Target: Helix-turn-helix transcriptional regulator, from Synechococcales (possibly one domain of it): MPSLLPSLVTSPTELVSTAERVSPAEQRVLEHLRQGLSNKAIAAVLVLSHRTVESHVSSLLAKTGCGNRSQLLLWALGER
Starting binder, an antibody Fv whose heavy chain is marked H: and light chain L:, each numbered straight along its sequence; residues with no prefix are the target's: VH: EVQLQESGPGLVQPSQSLSITCTVSGFSHKKYFDHWVRQSPGKGLEWLGVIASKGKTVYNAAFISRLSISKDNSKSQVFFKMNSLQTNDTAIYFCVRELRGSTGFGYWGQGTLVTVSA VL: DVLMTQTPLSLPVSLGDQASISCRSSQTLLDDNGNQNLEWYLQKPGQSPKLLIYKASNRFSGVPDRFSGSGSGTDFTLKISRVEAADLGVYYCFQRLGLPFTFGGGTKLEIK

In silico complex, binder last:
Amino acid sequence: MPSLLPSLVTSPTELVSTAERVSPAEQRVLEHLRQGLSNKAIAAVLVLSHRTVESHVSSLLAKTGCGNRSQLLLWALGER
Amino acid sequence: EVQLQESGPGLVQPSQSLSITCTVSGFSHKKYFDHWVRQSPGKGLEWLGVIASKGKTVYNAAFISRLSISKDNSKSQVFFKMNSLQTNDTAIYFCVRELRGSTGFGYWGQGTLVTVSA
Amino acid sequence: DVLMTQTPLSLPVSLGDQASISCRSSQTLLDDNGNQNLEWYLQKPGQSPKLLIYKASNRFSGVPDRFSGSGSGTDFTLKISRVEAADLGVYYCFQRLGLPFTFGGGTKLEIK
């Protein structure tokens, strides 16, 4: 049970402070979301269930403070 | 309490460029997206584009070849520039602030009428 | 582009009546997370549009509860339970699912 810690790793770009809590899995979803892909298409590309991608998008909305998917898309394109 | 006000030229000749300045006042702790919308008799309300907090823009594809949105955060201003105007670009132009976390276009300027006529 | 069609174009009412305005989209506005990406705006004469409803059914801050939004997928309705003079103007639906974001053509609420 390791853990720890390591989150030396943050997102690979300069993001706002909330982006430091974006997990690696969420970051991969975010990269495809900025390309305009649906959750189903993202799930296919990442080899994840549709439900798992839904969970990641919901977590991203909460972490970024976006009120809907369109705001999350705009946020992702701004590389915040 | 957020207030937006557009300042534009009023009258523009065909083939010329349009520049509008949106000045934003009032206090907000939230991040935001600044949109541009126009209203014309022929096409009603049209979404034109948006500038995000970091300065990246997303444009309506129908306008992308002639539209540029920019901003100056130190002056609380957003700038709208559209090239190659024609008479069907006659419209009221609005700047709109959408607060992140709140959904929907909550804060609109009063609009500025731009007439394109020879 | 998503086409937004509103009916009726004009809706004459008496004050105190219930009013019902329809918006139909050419594509579903339900996103993969279960949200309906539809908003309603009111534009009074000489004014800019004002947000009434977001996500199809949620009232924006300060909007009276006589305004209610409903519907899903491609069919949406705005209801006003008791029309007041302040409610007169043009109502627009607006989709936020896909770029470019698009408005309906409007429904004018006016006195008989």

Every structure here, and every verdict on binding, is computed; nothing was measured at the bench.

## Variant 1: H:K56R, H:T103G, L:R96Q

Q: Start with three swaps in the starting design, our first parent: H:K56R in CDR-H2, H:T103G in CDR-H3 and L:R96Q in CDR-L3. Is predicted binding tighter or looser?

A: Neither, really; it is predicted to be about equal, and the parent stays. H:K56 lies against G78, and H:R56 does the same, keeping the positive charge. H:T103 has only faint contact with the target, and so does H:G103. L:R96 reaches S70 with a side-chain hydrogen bond, while L:Q96 bonds to S70 through its backbone. A backbone bond from H:S102 to Q71 disappears. The likely reading is that like replaces like at H:56, and S70 stays in contact either way.

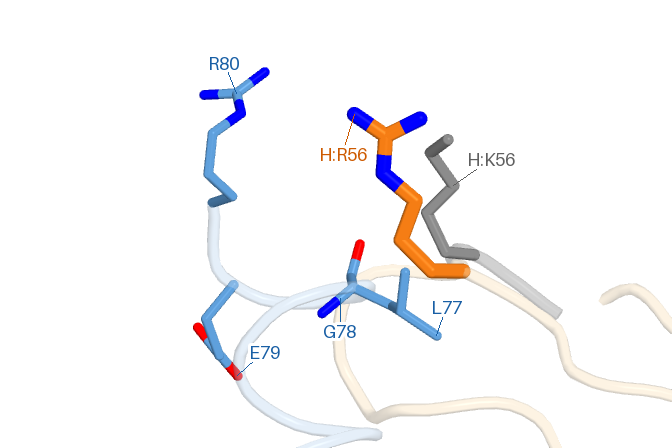
The swap H:K56R, with the old side chain in gray, the new one in orange and target residues L77, G78, E79 and R80 in blue. The close-ups each come from a single predicted structure, whose polar contacts are dashed; the description keeps to bonds found in a majority of the models.

## Variant 2: H:F33V, H:S53Q, H:K54V

Q: Now H:F33V in CDR-H1, with H:S53Q and H:K54V in CDR-H2. Pick the right word for this variant's predicted binding: stronger or weaker?

A: Weaker, by prediction, so the parent stays. In the parent, H:F33 lies against Q71, L74 and W75. H:K54 hydrogen-bonds to the backbone of E14 and rests on E79, while H:S53 has no steady contact. The variant's placement on the target is too uncertain to read new contacts from. A plausible reason is that valine is smaller than phenylalanine and cannot make lysine's hydrogen bond, but the three swaps came together and cannot be separated.

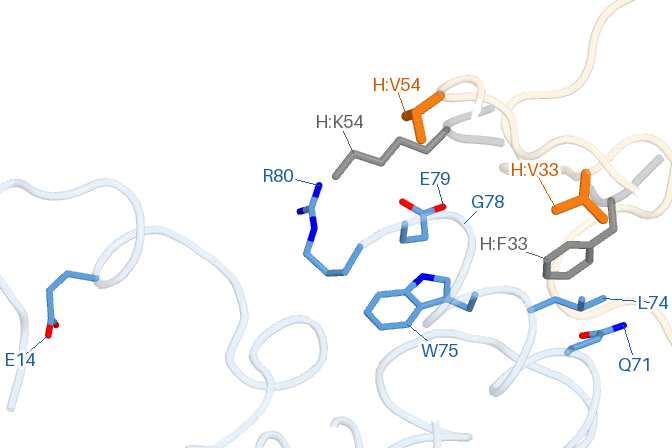
The swaps H:F33V and H:K54V, beside target residues E14, Q71, L74, W75, G78, E79 and R80.

## Variant 3: H:F33N, H:K54N, H:E98Q

Q: What verdict would you give H:F33N, H:K54N and H:E98Q, the last in CDR-H3, for predicted binding to the target?

A: Unfavourable; predicted binding goes down, and the parent is kept. H:F33 and H:K54 have the contacts just described, and H:E98 both hydrogen-bonds to Q71 and lies against it. Again the model finds no dependable placement for the variant. Asparagine is small and polar, probably a poor stand-in for an aromatic ring beside L74 and W75. How much H:K54N or H:E98Q adds to the loss is unknown.

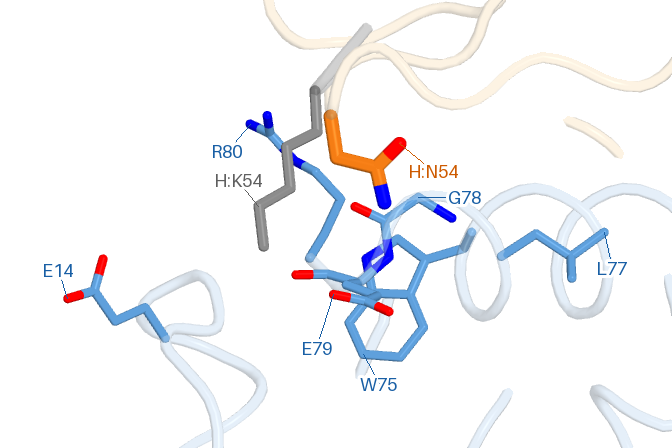
The swap H:K54N, with the variant laid onto the parent's pose, near target residues E14, W75, L77, G78, E79 and R80.

## Variant 4: H:S102R, L:R96N

Q: Does predicted binding get tighter or looser after H:S102R in CDR-H3 and L:R96N in CDR-L3?

A: Neither, really; the prediction is about level, and the parent stays. H:S102 bonds to Q71 through its backbone, and H:R102 does too. That fits the flat result, since a backbone bond need not depend on the side chain. L:R96 gives up its side-chain hydrogen bond to S70, and L:N96 has only slight contact with N68 and S70. The lost bond comes with no predicted penalty here.

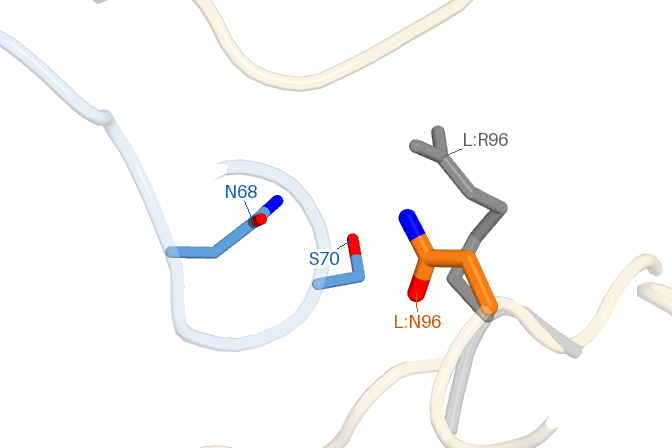
The swap L:R96N, with the old binder laid onto the new pose, near target residues N68 and S70.

## Variant 5: H:A52L, L:R96V

Q: Try H:A52L in CDR-H2 with L:R96V in CDR-L3. Is this variant's predicted binding stronger or weaker?

A: Stronger, by prediction, and this variant becomes the parent. H:A52 has only a light touch on G78, whereas H:L52 lies against L74, G78 and E79. L:R96 trades its side-chain bond to S70 for a backbone bond from L:V96. There are losses too: H:F33 no longer meets W75, and H:V58 no longer meets L77. The larger non-polar side chain beside L74 probably helps, though L:R96V came with it and may share the credit.

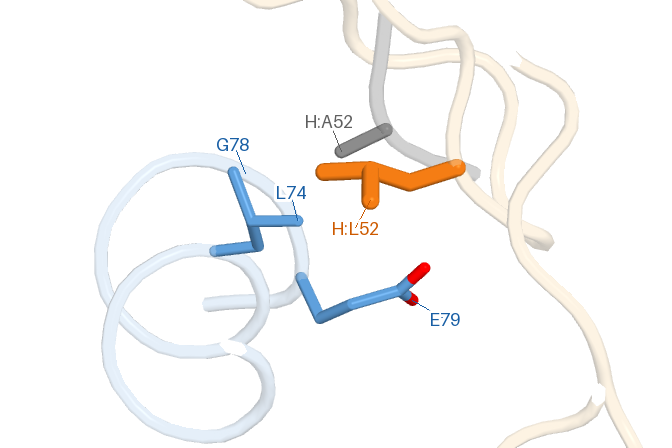
The swap H:A52L, beside target residues L74, G78 and E79.

## Variant 6: H:E98G, L:D32N

Q: What verdict would you give H:E98G in CDR-H3 and L:D32N in CDR-L1 for predicted binding?

A: Strongly unfavourable; predicted binding drops by a large margin, and the parent stays. H:E98 hydrogen-bonds to Q71 and lies against it. L:D32 rests on S38 and N39 and hydrogen-bonds to the backbone of N39. No reliable arrangement emerges for the variant. Glycine has no side chain with which to replace glutamate's bond, a likely part of the loss. The share owed to L:D32N, which removes a negative charge, is unresolved.

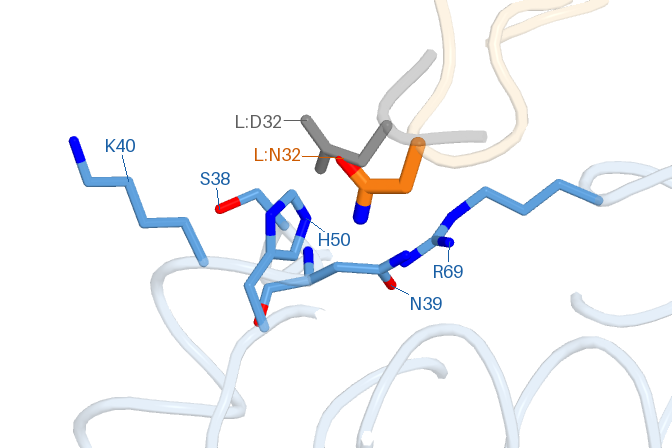
The swap L:D32N, with the variant laid onto the parent's pose, near target residues S38, N39, K40, H50 and R69.

## Variant 7: H:K54A, H:E98I

Q: Is predicted binding tighter or looser after H:K54A in CDR-H2 and H:E98I in CDR-H3?

A: Much looser, by prediction; the parent holds. H:K54 now lies against E79, and H:E98 still bonds to Q71. The model cannot place the variant with any certainty. Isoleucine's side chain cannot hydrogen-bond to Q71, and alanine drops lysine's length and its charge beside the acidic E79. Either loss could matter, and this variant does not tell us which matters more.

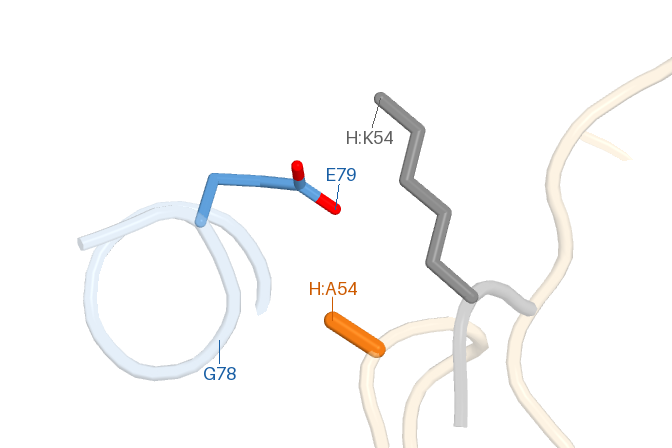
The swap H:K54A, beside target residues G78 and E79.

## Variant 8: H:K56Y, H:E98T, L:N33R

Q: Three swaps again: H:K56Y in CDR-H2, H:E98T in CDR-H3 and L:N33R in CDR-L1. Stronger or weaker predicted binding?

A: Far weaker, by prediction, and the parent stays. H:K56 rests on G78, H:E98 bonds to Q71, and L:N33 hydrogen-bonds to R69. The variant's contacts can't be trusted enough to list. One plausible problem is that L:N33R brings a positive charge to a site facing the positive R69. The other two swaps may be just as much to blame.

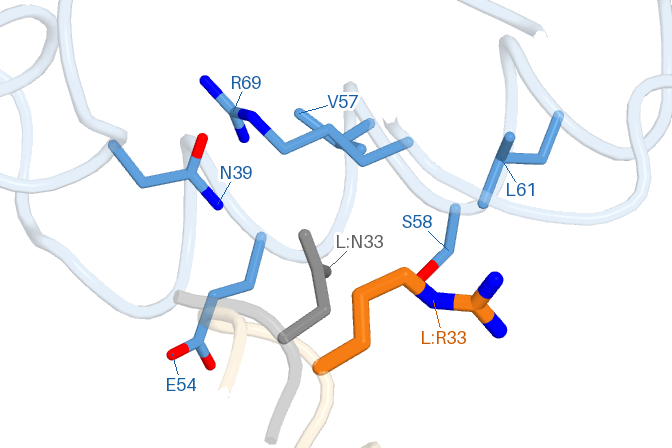
The swap L:N33R, beside target residues N39, E54, V57, S58, L61 and R69.

## Variant 9: H:L52F, L:D32E

Q: What verdict would you give H:L52F in CDR-H2 and L:D32E in CDR-L1 for predicted binding?

A: Strongly unfavourable; predicted binding goes down a long way, and the parent stays. H:L52 lies against L74, G78 and E79, and L:D32 holds the backbone of N39. Both swaps look mild: one non-polar side chain for another, one acid for another. Both newcomers are larger, so size may be the trouble, but with no dependable pose the contacts neither confirm this nor divide the blame.

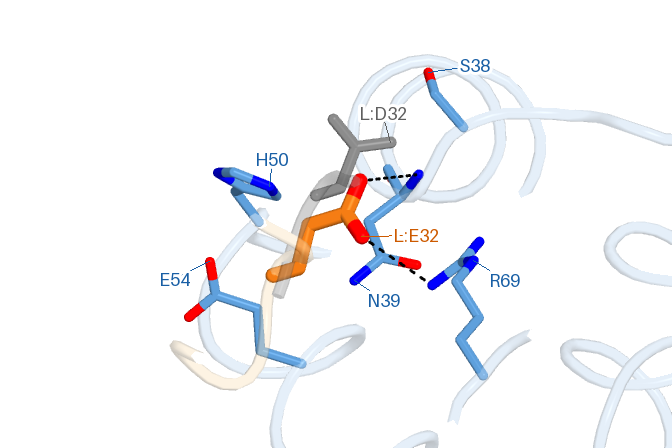
The swap L:D32E, beside target residues S38, N39, H50, E54 and R69.

## Variant 10: H:K31R, H:R100I, L:D31Q

Q: Does predicted binding get tighter or looser after H:K31R in CDR-H1, H:R100I in CDR-H3 and L:D31Q in CDR-L1?

A: Tighter, by prediction; this variant is the new parent. H:K31 has no steady contact, but H:R31 hydrogen-bonds to the backbone of T64. That bond previously came from H:R100, which also lay against G65, C66 and W75; H:I100 keeps only C66. L:D31 has faint contact with R69, while L:Q31 rests on it firmly. H:V58 meets L77 again. Perhaps H:R31 makes up for the bond lost at H:100, but the three swaps can't be credited separately.

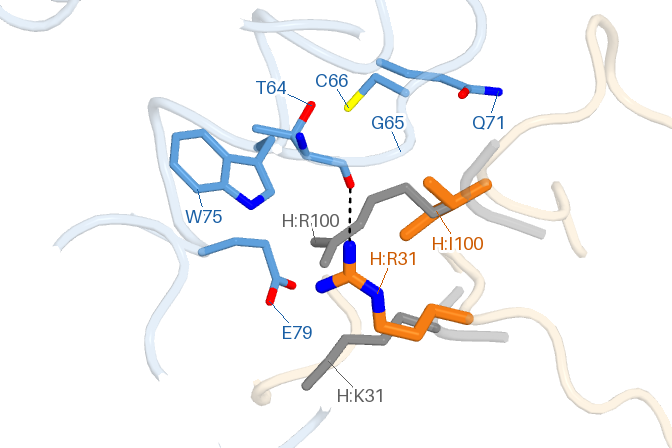
The swaps H:K31R and H:R100I, beside target residues T64, G65, C66, Q71, W75 and E79.

## Variant 11: H:G106R, L:V96N, L:L97Y

Q: Next, H:G106R in CDR-H3 with L:V96N and L:L97Y, neighbours in CDR-L3. Stronger or weaker predicted binding?

A: Stronger, by prediction, and this variant takes over as parent. L:V96 has slight contact with S70; L:N96 lies against it and forms a backbone-to-backbone hydrogen bond. L:L97 touches L73 lightly, but L:Y97 rests on S38 and R69, its side chain bonds to the backbone of N39, and its own backbone bonds to R69. H:V58 also gains L74, L:L30 gains E54, and L:Q31 gains a backbone bond to N39. Tyrosine, both aromatic and able to hydrogen-bond, seems well suited here. H:R106 has no steady contact, so its role is unclear.

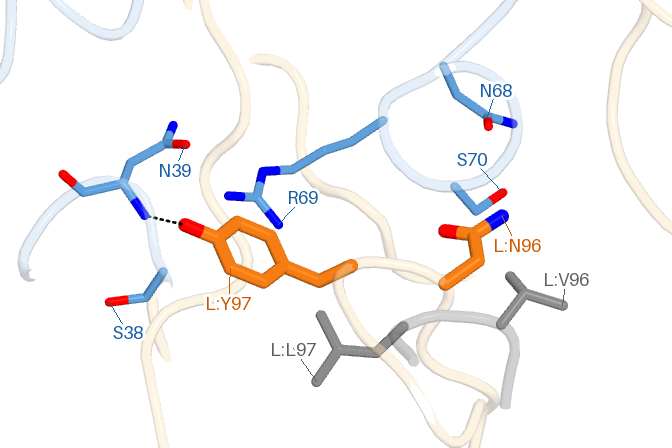
The swaps L:V96N and L:L97Y, beside target residues S38, N39, N68, R69 and S70.

## Variant 12: H:S53A, H:K56R, L:N37D

Q: What verdict would you give H:S53A and H:K56R in CDR-H2, with L:N37D in CDR-L1, for predicted binding?

A: Unfavourable; predicted binding goes down, and the parent stays. H:S53 bonds to E79 through both backbone and side chain; H:A53 has no steady contact. H:K56 hydrogen-bonds to the backbone of L77, and H:R56 keeps that bond and adds G78 and R80, though R80 carries the same charge. L:N37's slight contact with N68 and R69 vanishes with L:D37. H:K54 gains a salt bridge with E79 but loses its bond to that residue's backbone, while H:F33 loses E79 and H:V50 loses L74. With gains and losses mixed, the contacts don't single out a cause.

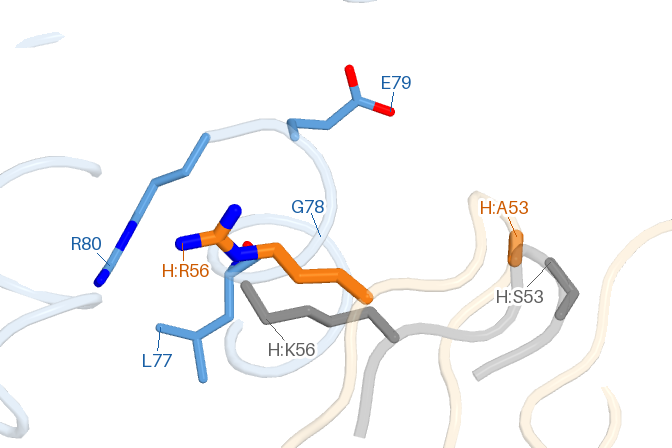
The swaps H:S53A and H:K56R, beside target residues L77, G78, E79 and R80.

## Variant 13: H:K56R, H:S102P, L:N37D

Q: Keep H:K56R and L:N37D, leave H:S53 alone, and add H:S102P in CDR-H3. Tighter or looser predicted binding than the parent?

A: Neither, really; the prediction is about equal, and the parent stays. H:R56 keeps the bond to L77's backbone, though it sits near the like-charged R34. H:S102 loses its backbone bond to Q71, and H:P102 has only a faint touch on G67. L:D37 now hydrogen-bonds to N68. H:F33 exchanges Q71 and E79 for W75. Gains and losses may roughly cancel.

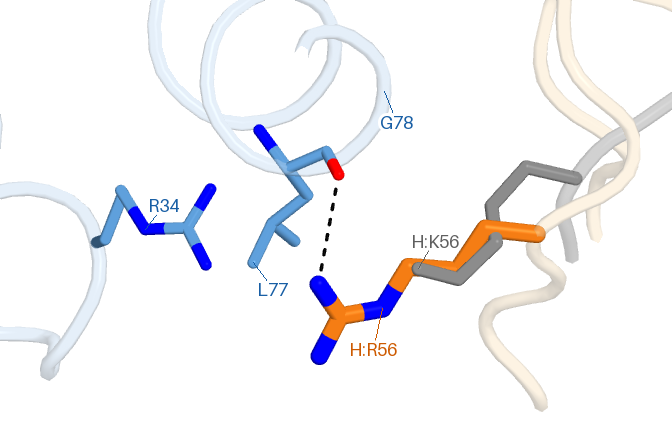
The swap H:K56R, beside target residues R34, L77 and G78.

## Variant 14: H:F105L, L:G98K

Q: Two residues with no steady target contact: H:F105L in CDR-H3 and L:G98K in CDR-L3. Is predicted binding stronger or weaker?

A: Weaker, by prediction; the parent is kept. Neither new residue gains a steady contact. The losses are elsewhere: H:V58 leaves L74, L:L30 leaves E54, and L:Q31 drops its backbone bond to N39. L:D32 also comes near E54, another acid. An indirect effect on the loops is possible, but the contacts don't show how either swap would cause it.

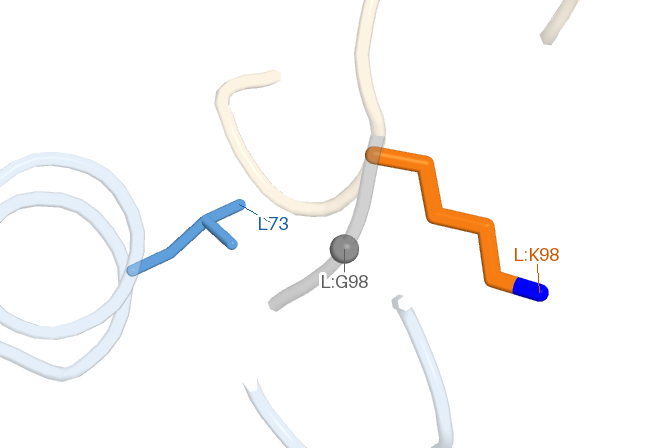
The swap L:G98K, near target residue L73.

## Variant 15: H:S53A, H:K56R

Q: What verdict would you give H:S53A and H:K56R on their own, without L:N37D, for predicted binding?

A: Neutral; predicted binding is flat, and the parent stays. H:A53 keeps the backbone bond to E79 and loses only the side-chain one. H:R56 still bonds to the backbone of L77 and also rests on G78, with R34 nearby. Set beside variant 12, this points to L:N37D as the costly addition there, yet variant 13 carried L:N37D without a predicted loss. Its effect seems to depend on its companions.

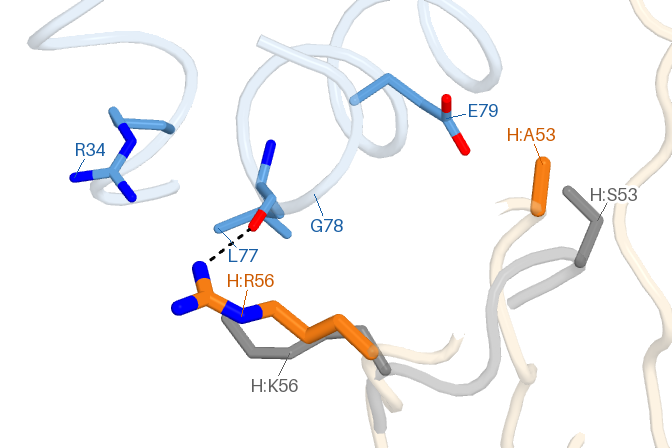
The swaps H:S53A and H:K56R, beside target residues R34, L77, G78 and E79.

## Variant 16: H:S53A, H:K56R, H:E98S

Q: Take that same pair and add H:E98S in CDR-H3. Does predicted binding get tighter or looser than the parent's?

A: Much looser, by prediction, and the parent stays. H:E98 hydrogen-bonds to Q71 and lies against it; H:S98 has no steady contact, and the whole pose shifts. H:R31 gains a salt bridge with E79, but H:A53 loses its hold there, as do H:F33 and H:K54. Since the pair alone was predicted neutral, this comparison isolates H:E98S as the damaging swap. Serine is shorter and uncharged, so it probably can't do glutamate's job at Q71.

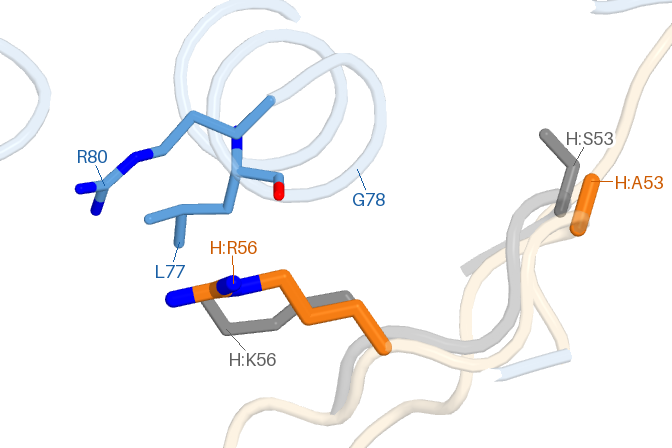
The swaps H:S53A and H:K56R, with the old binder laid onto the new pose, near target residues L77, G78 and R80.

## Variant 17: H:F33L, H:V58L, L:N96Q

Q: Finally, H:F33L in CDR-H1, H:V58L in CDR-H2 and L:N96Q in CDR-L3. Stronger or weaker predicted binding?

A: Far weaker, by prediction; the parent remains. H:F33 lies against Q71, L74 and E79, H:V58 against L74 and L77, and L:N96 pairs backbone to backbone with S70. The variant has no trustworthy placement. Leucine is non-polar but lacks phenylalanine's aromatic ring, which may matter at H:33. The other two swaps could also contribute.

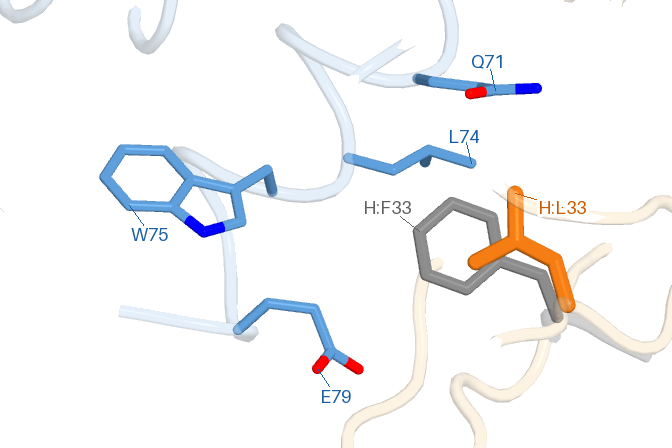
The swap H:F33L, with the variant laid onto the parent's pose, near target residues Q71, L74, W75 and E79.

## The best design

The overall best is variant 11, predicted to bind far better than the starting design, with moderate confidence in its interface.

Final sequence: VH: EVQLQESGPGLVQPSQSLSITCTVSGFSHKRYFDHWVRQSPGKGLEWLGVILSKGKTVYNAAFISRLSISKDNSKSQVFFKMNSLQTNDTAIYFCVRELIGSTGFRYWGQGTLVTVSA VL: DVLMTQTPLSLPVSLGDQASISCRSSQTLLQDNGNQNLEWYLQKPGQSPKLLIYKASNRFSGVPDRFSGSGSGTDFTLKISRVEAADLGVYYCFQNYGLPFTFGGGTKLEIK

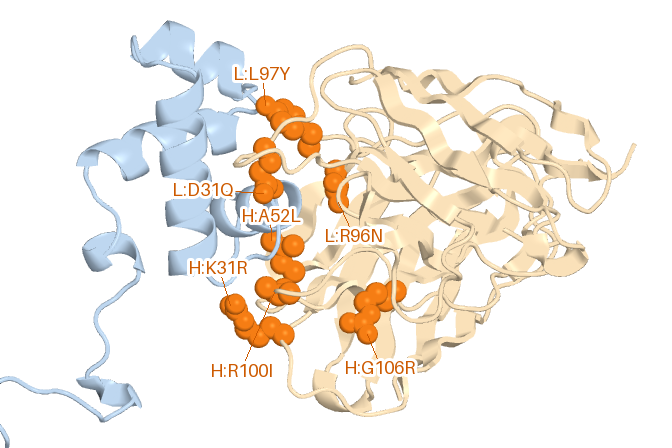
The whole final complex, target in pale blue and binder in pale orange, with the side chains that differ from the start as orange spheres.

## What this target wants from a binder

Q: So what do the predictions favor?

A: First, an acid at H:98, facing Q71. Every variant that replaced this glutamate was predicted to lose, and serine's large loss is the one case where the swap is isolated.

Next, non-polar side chains along L74 and L77. Keep phenylalanine at H:33: valine, asparagine and leucine all appeared in losing variants, though never alone. Leucine at H:52 arrived with a gain, and phenylalanine there with a large loss, each alongside another swap. Valine at H:58 fits the same surface.

Around E79, lysine at H:54 looks worth keeping, since valine, asparagine and alanine all came in losing groups. H:53 tolerates alanine, and H:56 takes lysine or arginine, which both keep a positive charge.

On the light chain, keep aspartate at L:32, with the caution that its replacements were never tested alone. Tyrosine at L:97 and asparagine at L:96 go with a predicted gain near N39, R69 and S70, as do arginine at H:31 and glutamine at L:31 near T64 and R69. None of these has been credited separately.

What to avoid? Above all, losing the acid at H:98. Be wary too of extra positive charge at L:33, facing R69, and of assuming that residues without target contact, such as H:105 and L:98, are free to change.